A binder to this site had to cover exposed nonpolar side chains while accommodating the acidic residues beside them and the backbone hydrogen-bonding groups of a strand. The target was a response regulator transcription factor from the Terrabacteria group, possibly a single domain of it.

Target sequence: MKSADRIRVLIADDHELTRLGLQALIAGWSRFEVVGVAVNGKQAIELVRQLQPDVIVLDLQMPALDGLSAATPIKQFAPATRIIAYTSVADPQIEVMTQTAPIDLYCPKDISSQELIEAIETLGSLARSGQTQLIG

Starting nanobody (VHH): QLQLVESGGGLVQAGGSMRLSCAASGFISNYLMGWHRQAPGKQRELVAKILGRAFYSDDSVKGRFTISRDNTKNTVYLQMNSLKVEDTAVYYCAAERVRYDEVSEYWGQGTQVTVSS

All structures and binding outcomes were predicted computationally, and none was measured. Residues were numbered sequentially along each chain, without an antibody numbering scheme.

In the starting model, the binder's CDR2 loop lay against the target strand L105–C107 and the helix bearing E115–T122. CDR3 reached along that helix to L126, while CDR1 and the framework met the target's tail around L134. Each variant was made from, and compared with, the current lead, meaning the best design up to that point.

The CDR2 swap F55R was predicted to diminish binding. Binder F55 had rested against target E95 and Y106 and formed a main-chain hydrogen bond with Y106. With arginine, the complex could not be modelled reliably, suggesting that a positive charge near E95 was no substitute for the ring.

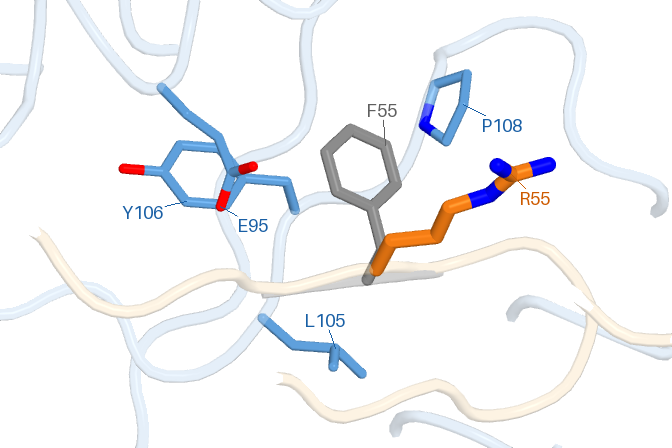
F55R overlaid on the earlier design's pose, with the old side chain in gray, the new one in orange and target E95, L105, Y106 and P108 in blue. The close-ups each come from a single predicted structure, whose polar contacts are dashed; the text goes by what most predictions agree on, which may be fewer bonds.

The F55I variant was also predicted to bind worse, and it gave no dependable pose. Because isoleucine is nonpolar, hydrophobicity alone seemed insufficient beside target E95 and Y106, where the flat shape of phenylalanine may have mattered.

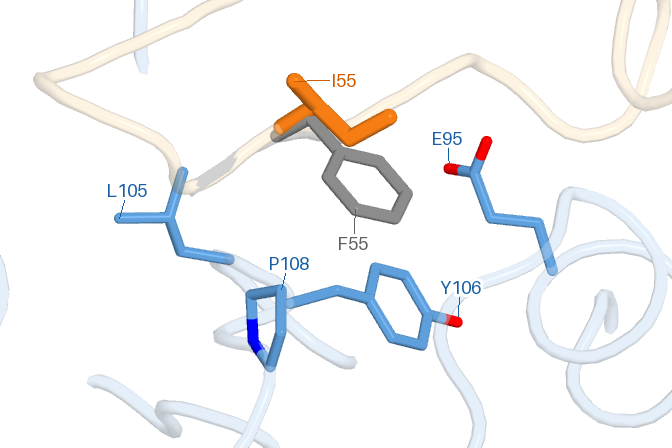
F55I overlaid on the earlier design's pose, beside target E95, L105, Y106 and P108.

In CDR3, E96T was predicted to boost binding, and this variant became the current lead. Both side chains contacted target L134, but threonine plausibly suited the leucine better by removing a charge from its surroundings. Elsewhere, binder L32 traded target L134 for T122, binder E105 reached L134, and the backbone of binder D59 bonded to target Q99.

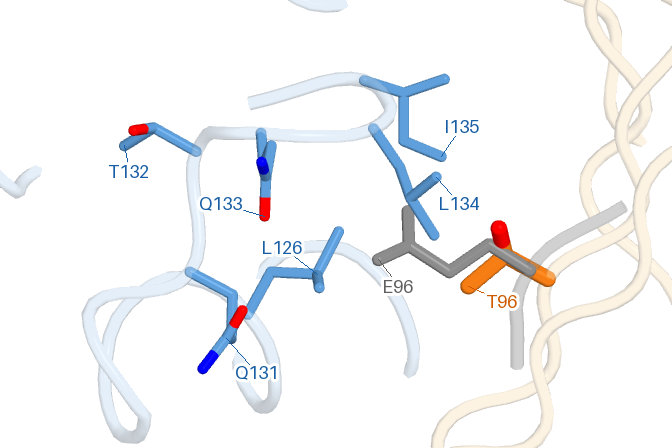
E96T with target L126 and the tail from Q131 to I135.

Trimming that residue with T96S was predicted to be damaging, so threonine stayed. Serine touched target I135 instead of L134. As both residues carry a hydroxyl, threonine's methyl group probably helped the fit against L134.

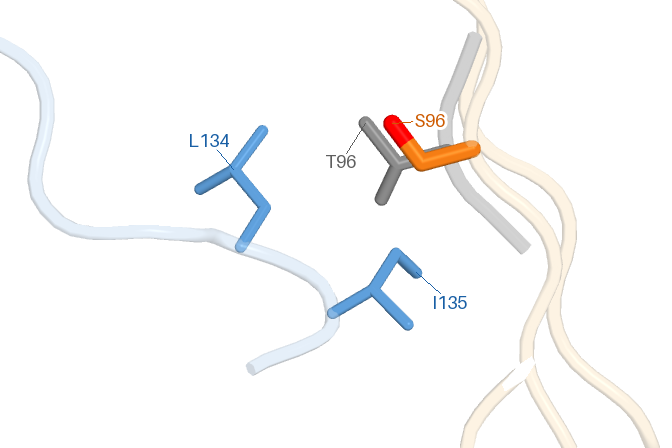
T96S beside target L134 and I135.

The CDR2 variant A54M was predicted to bind far worse. Binder A54 had nestled against target L105 and C107, and no reliable arrangement emerged with methionine. The space over the strand was probably too shallow for a long side chain, even a nonpolar one.

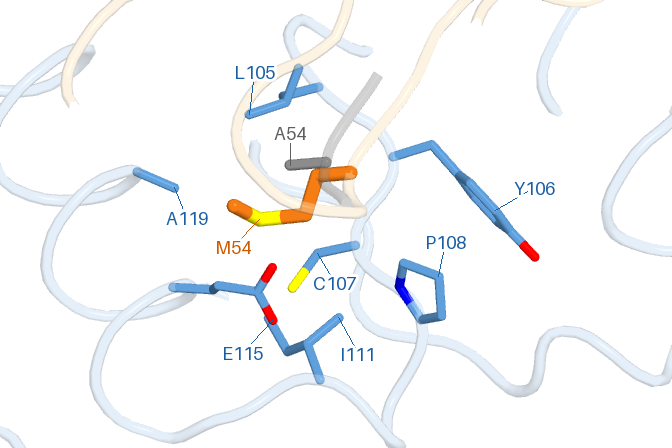
A54M with target L105–P108, I111, E115 and A119.

R53G, next to it in CDR2, left predicted binding essentially unchanged and was not kept. Arginine had contacted target P108 and I111 and held D110 through a salt bridge and a hydrogen bond to its backbone. Glycine gave these up, but its own backbone bonded to target E115. Either that compensated, or the arginine contacts were worth less than they appeared.

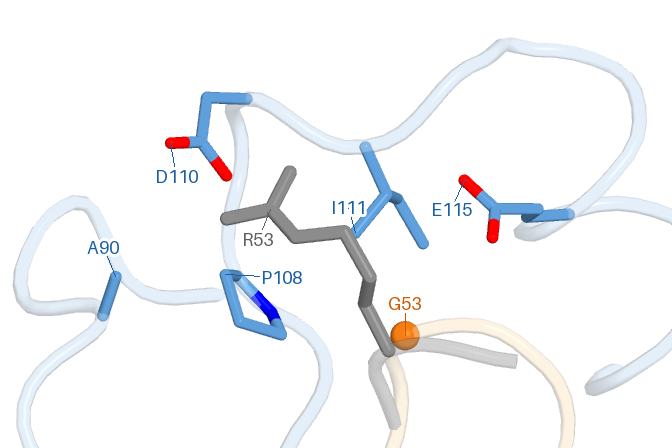
R53G near target P108, D110, I111 and E115.

Y56N, also in CDR2, was predicted to be advantageous and was carried forward. Tyrosine had lain across target I103, D104 and L105. Asparagine instead hydrogen-bonded to the backbone of I103 and D104 while touching D104 and Y106. A short amide apparently matched this stretch of accessible main chain better than a bulky ring.

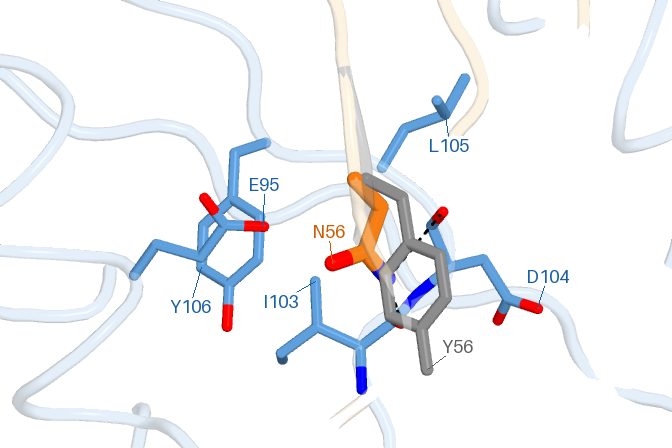
Y56N alongside target E95 and I103–Y106.

The CDR2 swap G52R was predicted to be tolerated without benefit, and the current lead stood. Glycine had only grazed target E115, whereas arginine leaned on it and formed a salt bridge with target E118. Other contacts came and went, including the loss of binder L51's contact with E118, so gains and losses may have cancelled.

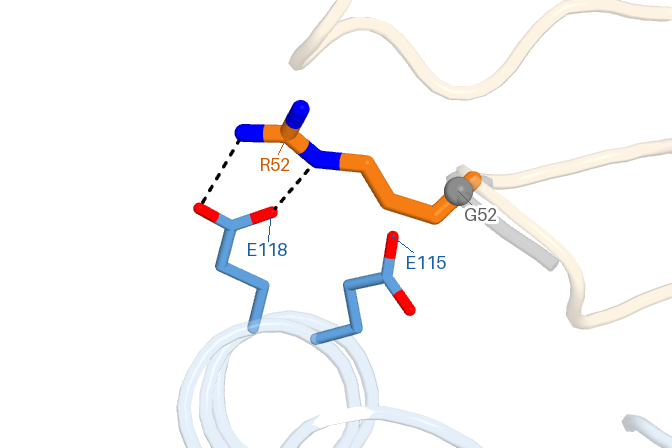
G52R with target E115 and E118.

With R99H in CDR3, predicted binding stayed about the same, and arginine was retained. Binder R99 had formed a salt bridge with target E118 and rested on E121, while histidine merely brushed E121 and S125. That salt bridge therefore seemed dispensable.

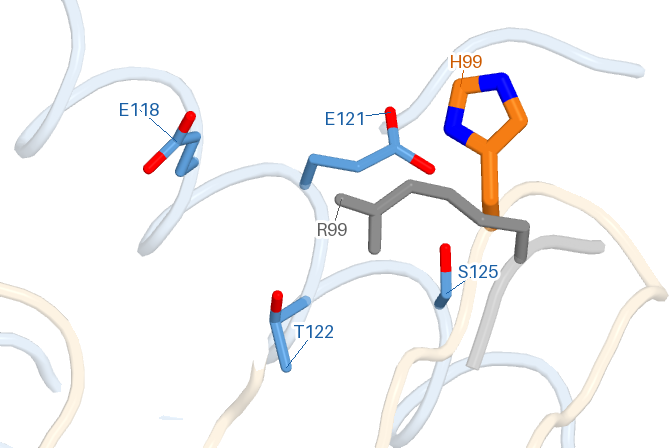
R99H beside target E118, E121, T122 and S125.

Removing the side chain with R99G was predicted to diminish binding. Glycine made only glancing contact with target S125, although binder Y100 gained a hydrogen bond to target D5. Since histidine had also lacked the salt bridge, a likelier cause was greater loop flexibility or the loss of all cover over target E121.

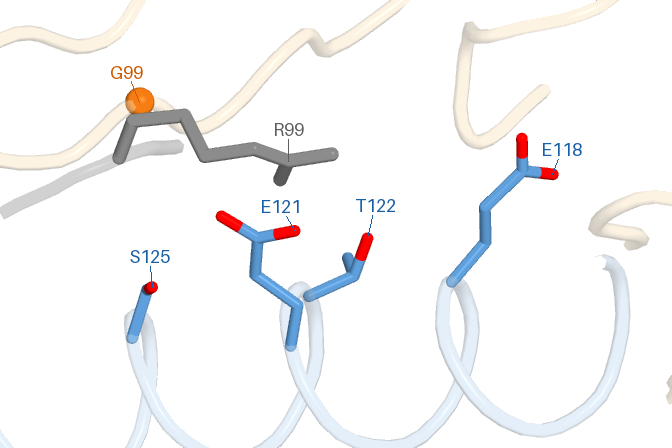
R99G beside target E118, E121, T122 and S125.

Back in CDR2, A54W was predicted to be severely damaging. With an indole replacing the methyl that had met target L105 and C107, the binder could not be placed with confidence. As with methionine, crowding was the probable reason.

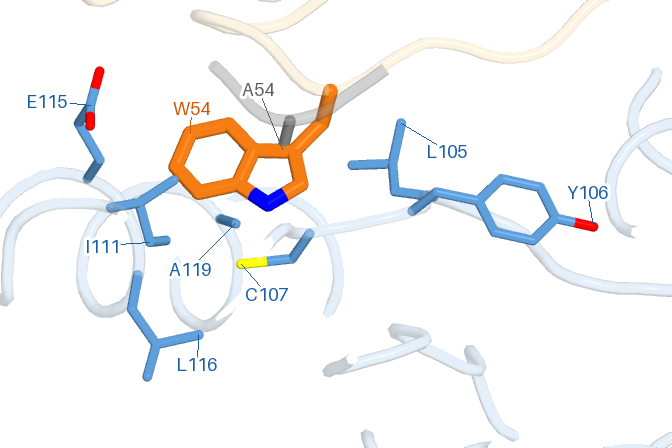
A54W among target L105–C107, I111, E115, L116 and A119.

The CDR1 swap L32E was predicted to diminish binding sharply. In the current lead, binder L32 touched both T122 on the target helix and I135 on its tail. The variant yielded no trustworthy pose, consistent with a carboxylate being ill suited to this largely nonpolar junction.

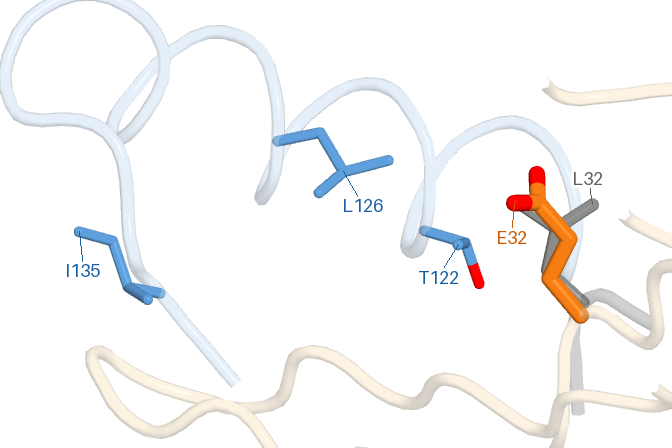
L32E with target T122, L126 and I135.

L32S was likewise predicted to bind far worse, again without a reliable pose. Serine is uncharged, so charge alone could not explain both results. The shared loss was leucine's hydrophobic bulk between target T122 and I135.

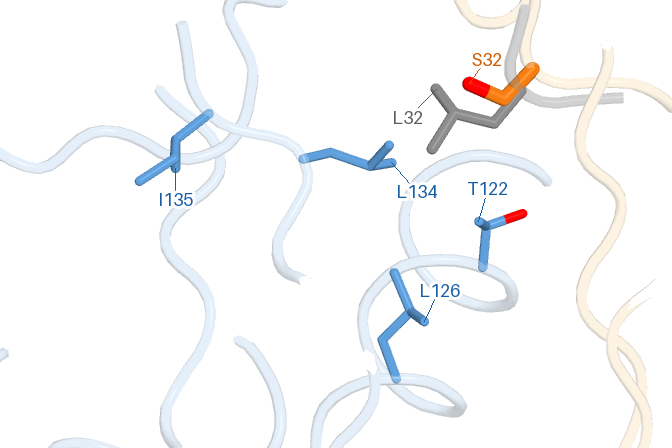
L32S with target T122, L126, L134 and I135.

V98A in CDR3 was predicted to boost binding and joined the current lead. Valine had contacted target S125 and L126, and alanine kept only L126. Binder F55 also lost contact with target E95, as did binder N56 with target D104. These losses did not explain the gain, though a smaller residue may have sat more easily against the helix.

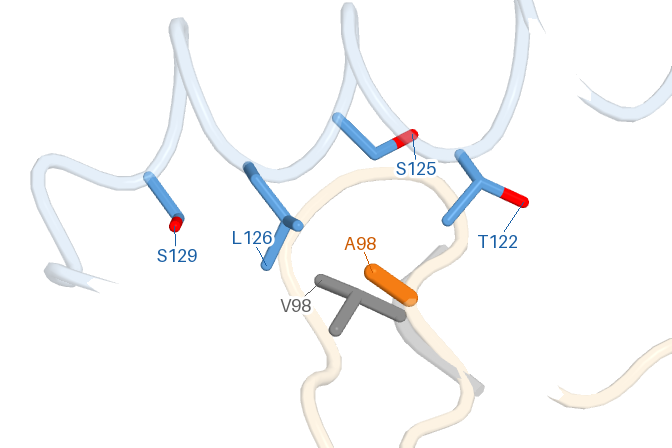
V98A facing target T122, S125, L126 and S129.

The neighbouring swap R97Y was predicted to be neutral and was not adopted. Neither residue made a persistent contact with the target, which probably explained the indifference, although binder E105 picked up a contact with target L134.

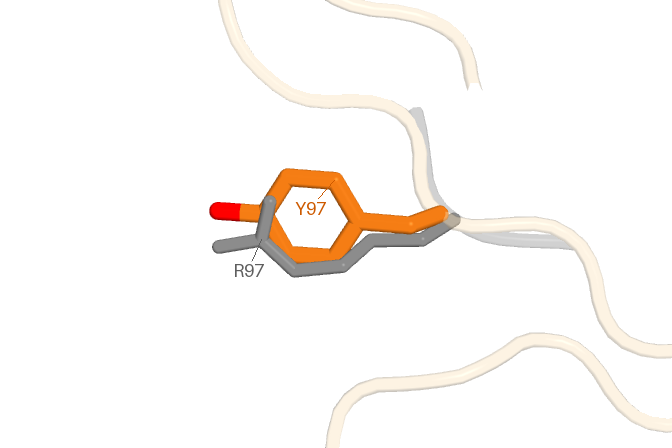
R97Y, with no target residue near enough to be drawn.

A54E in CDR2 was predicted to diminish binding greatly. Alanine's fit against target L105 and C107 gave way to a complex that could not be modelled dependably. Burying a charge may have added a penalty, but greater size was what glutamate shared with methionine and tryptophan.

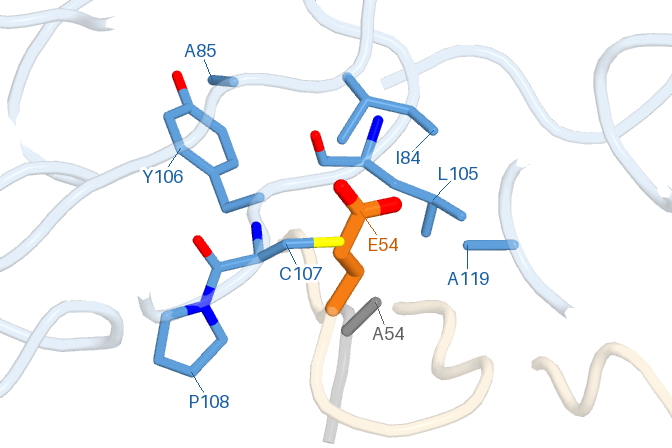
A54E overlaid on the earlier design's pose, with target I84, A85, L105–P108 and A119.

The highest-ranked design of the series was Y56N+E96T+V98A. It was predicted to bind far better than the starting nanobody, and its interface was modelled with confidence.

Final sequence: QLQLVESGGGLVQAGGSMRLSCAASGFISNYLMGWHRQAPGKQRELVAKILGRAFNSDDSVKGRFTISRDNTKNTVYLQMNSLKVEDTAVYYCAATRARYDEVSEYWGQGTQVTVSS

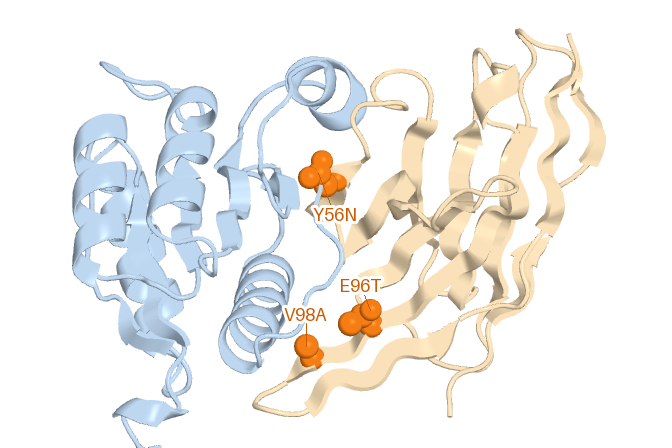
The whole final complex, with the target in pale blue, the binder in pale orange and the side chains that differ from the start as orange spheres.

Overall, the predictions favored a binder anchored by CDR2 on the target strand. This called for a very small side chain at binder position 54 against target L105 and C107, phenylalanine at 55 with its backbone paired to target Y106, and a short hydrogen-bonding amide at 56 directed at the backbone of target I103. Toward the target's helix and tail, they favored leucine at binder position 32, threonine over glutamate or serine at 96, and alanine over valine at 98. Position 99 accepted arginine or histidine.

The changes to avoid, by these predictions, were enlarging binder residue 54 and making residue 32 polar, followed by replacing the ring at 55 or putting glycine at 99. Adding or removing salt bridges to target D110 and E118 did not in itself appear to shift predicted binding. Despite its acidic residues, the modelled site seemed to reward close steric fit, nonpolar contact and hydrogen bonds to its backbone more than charge pairing.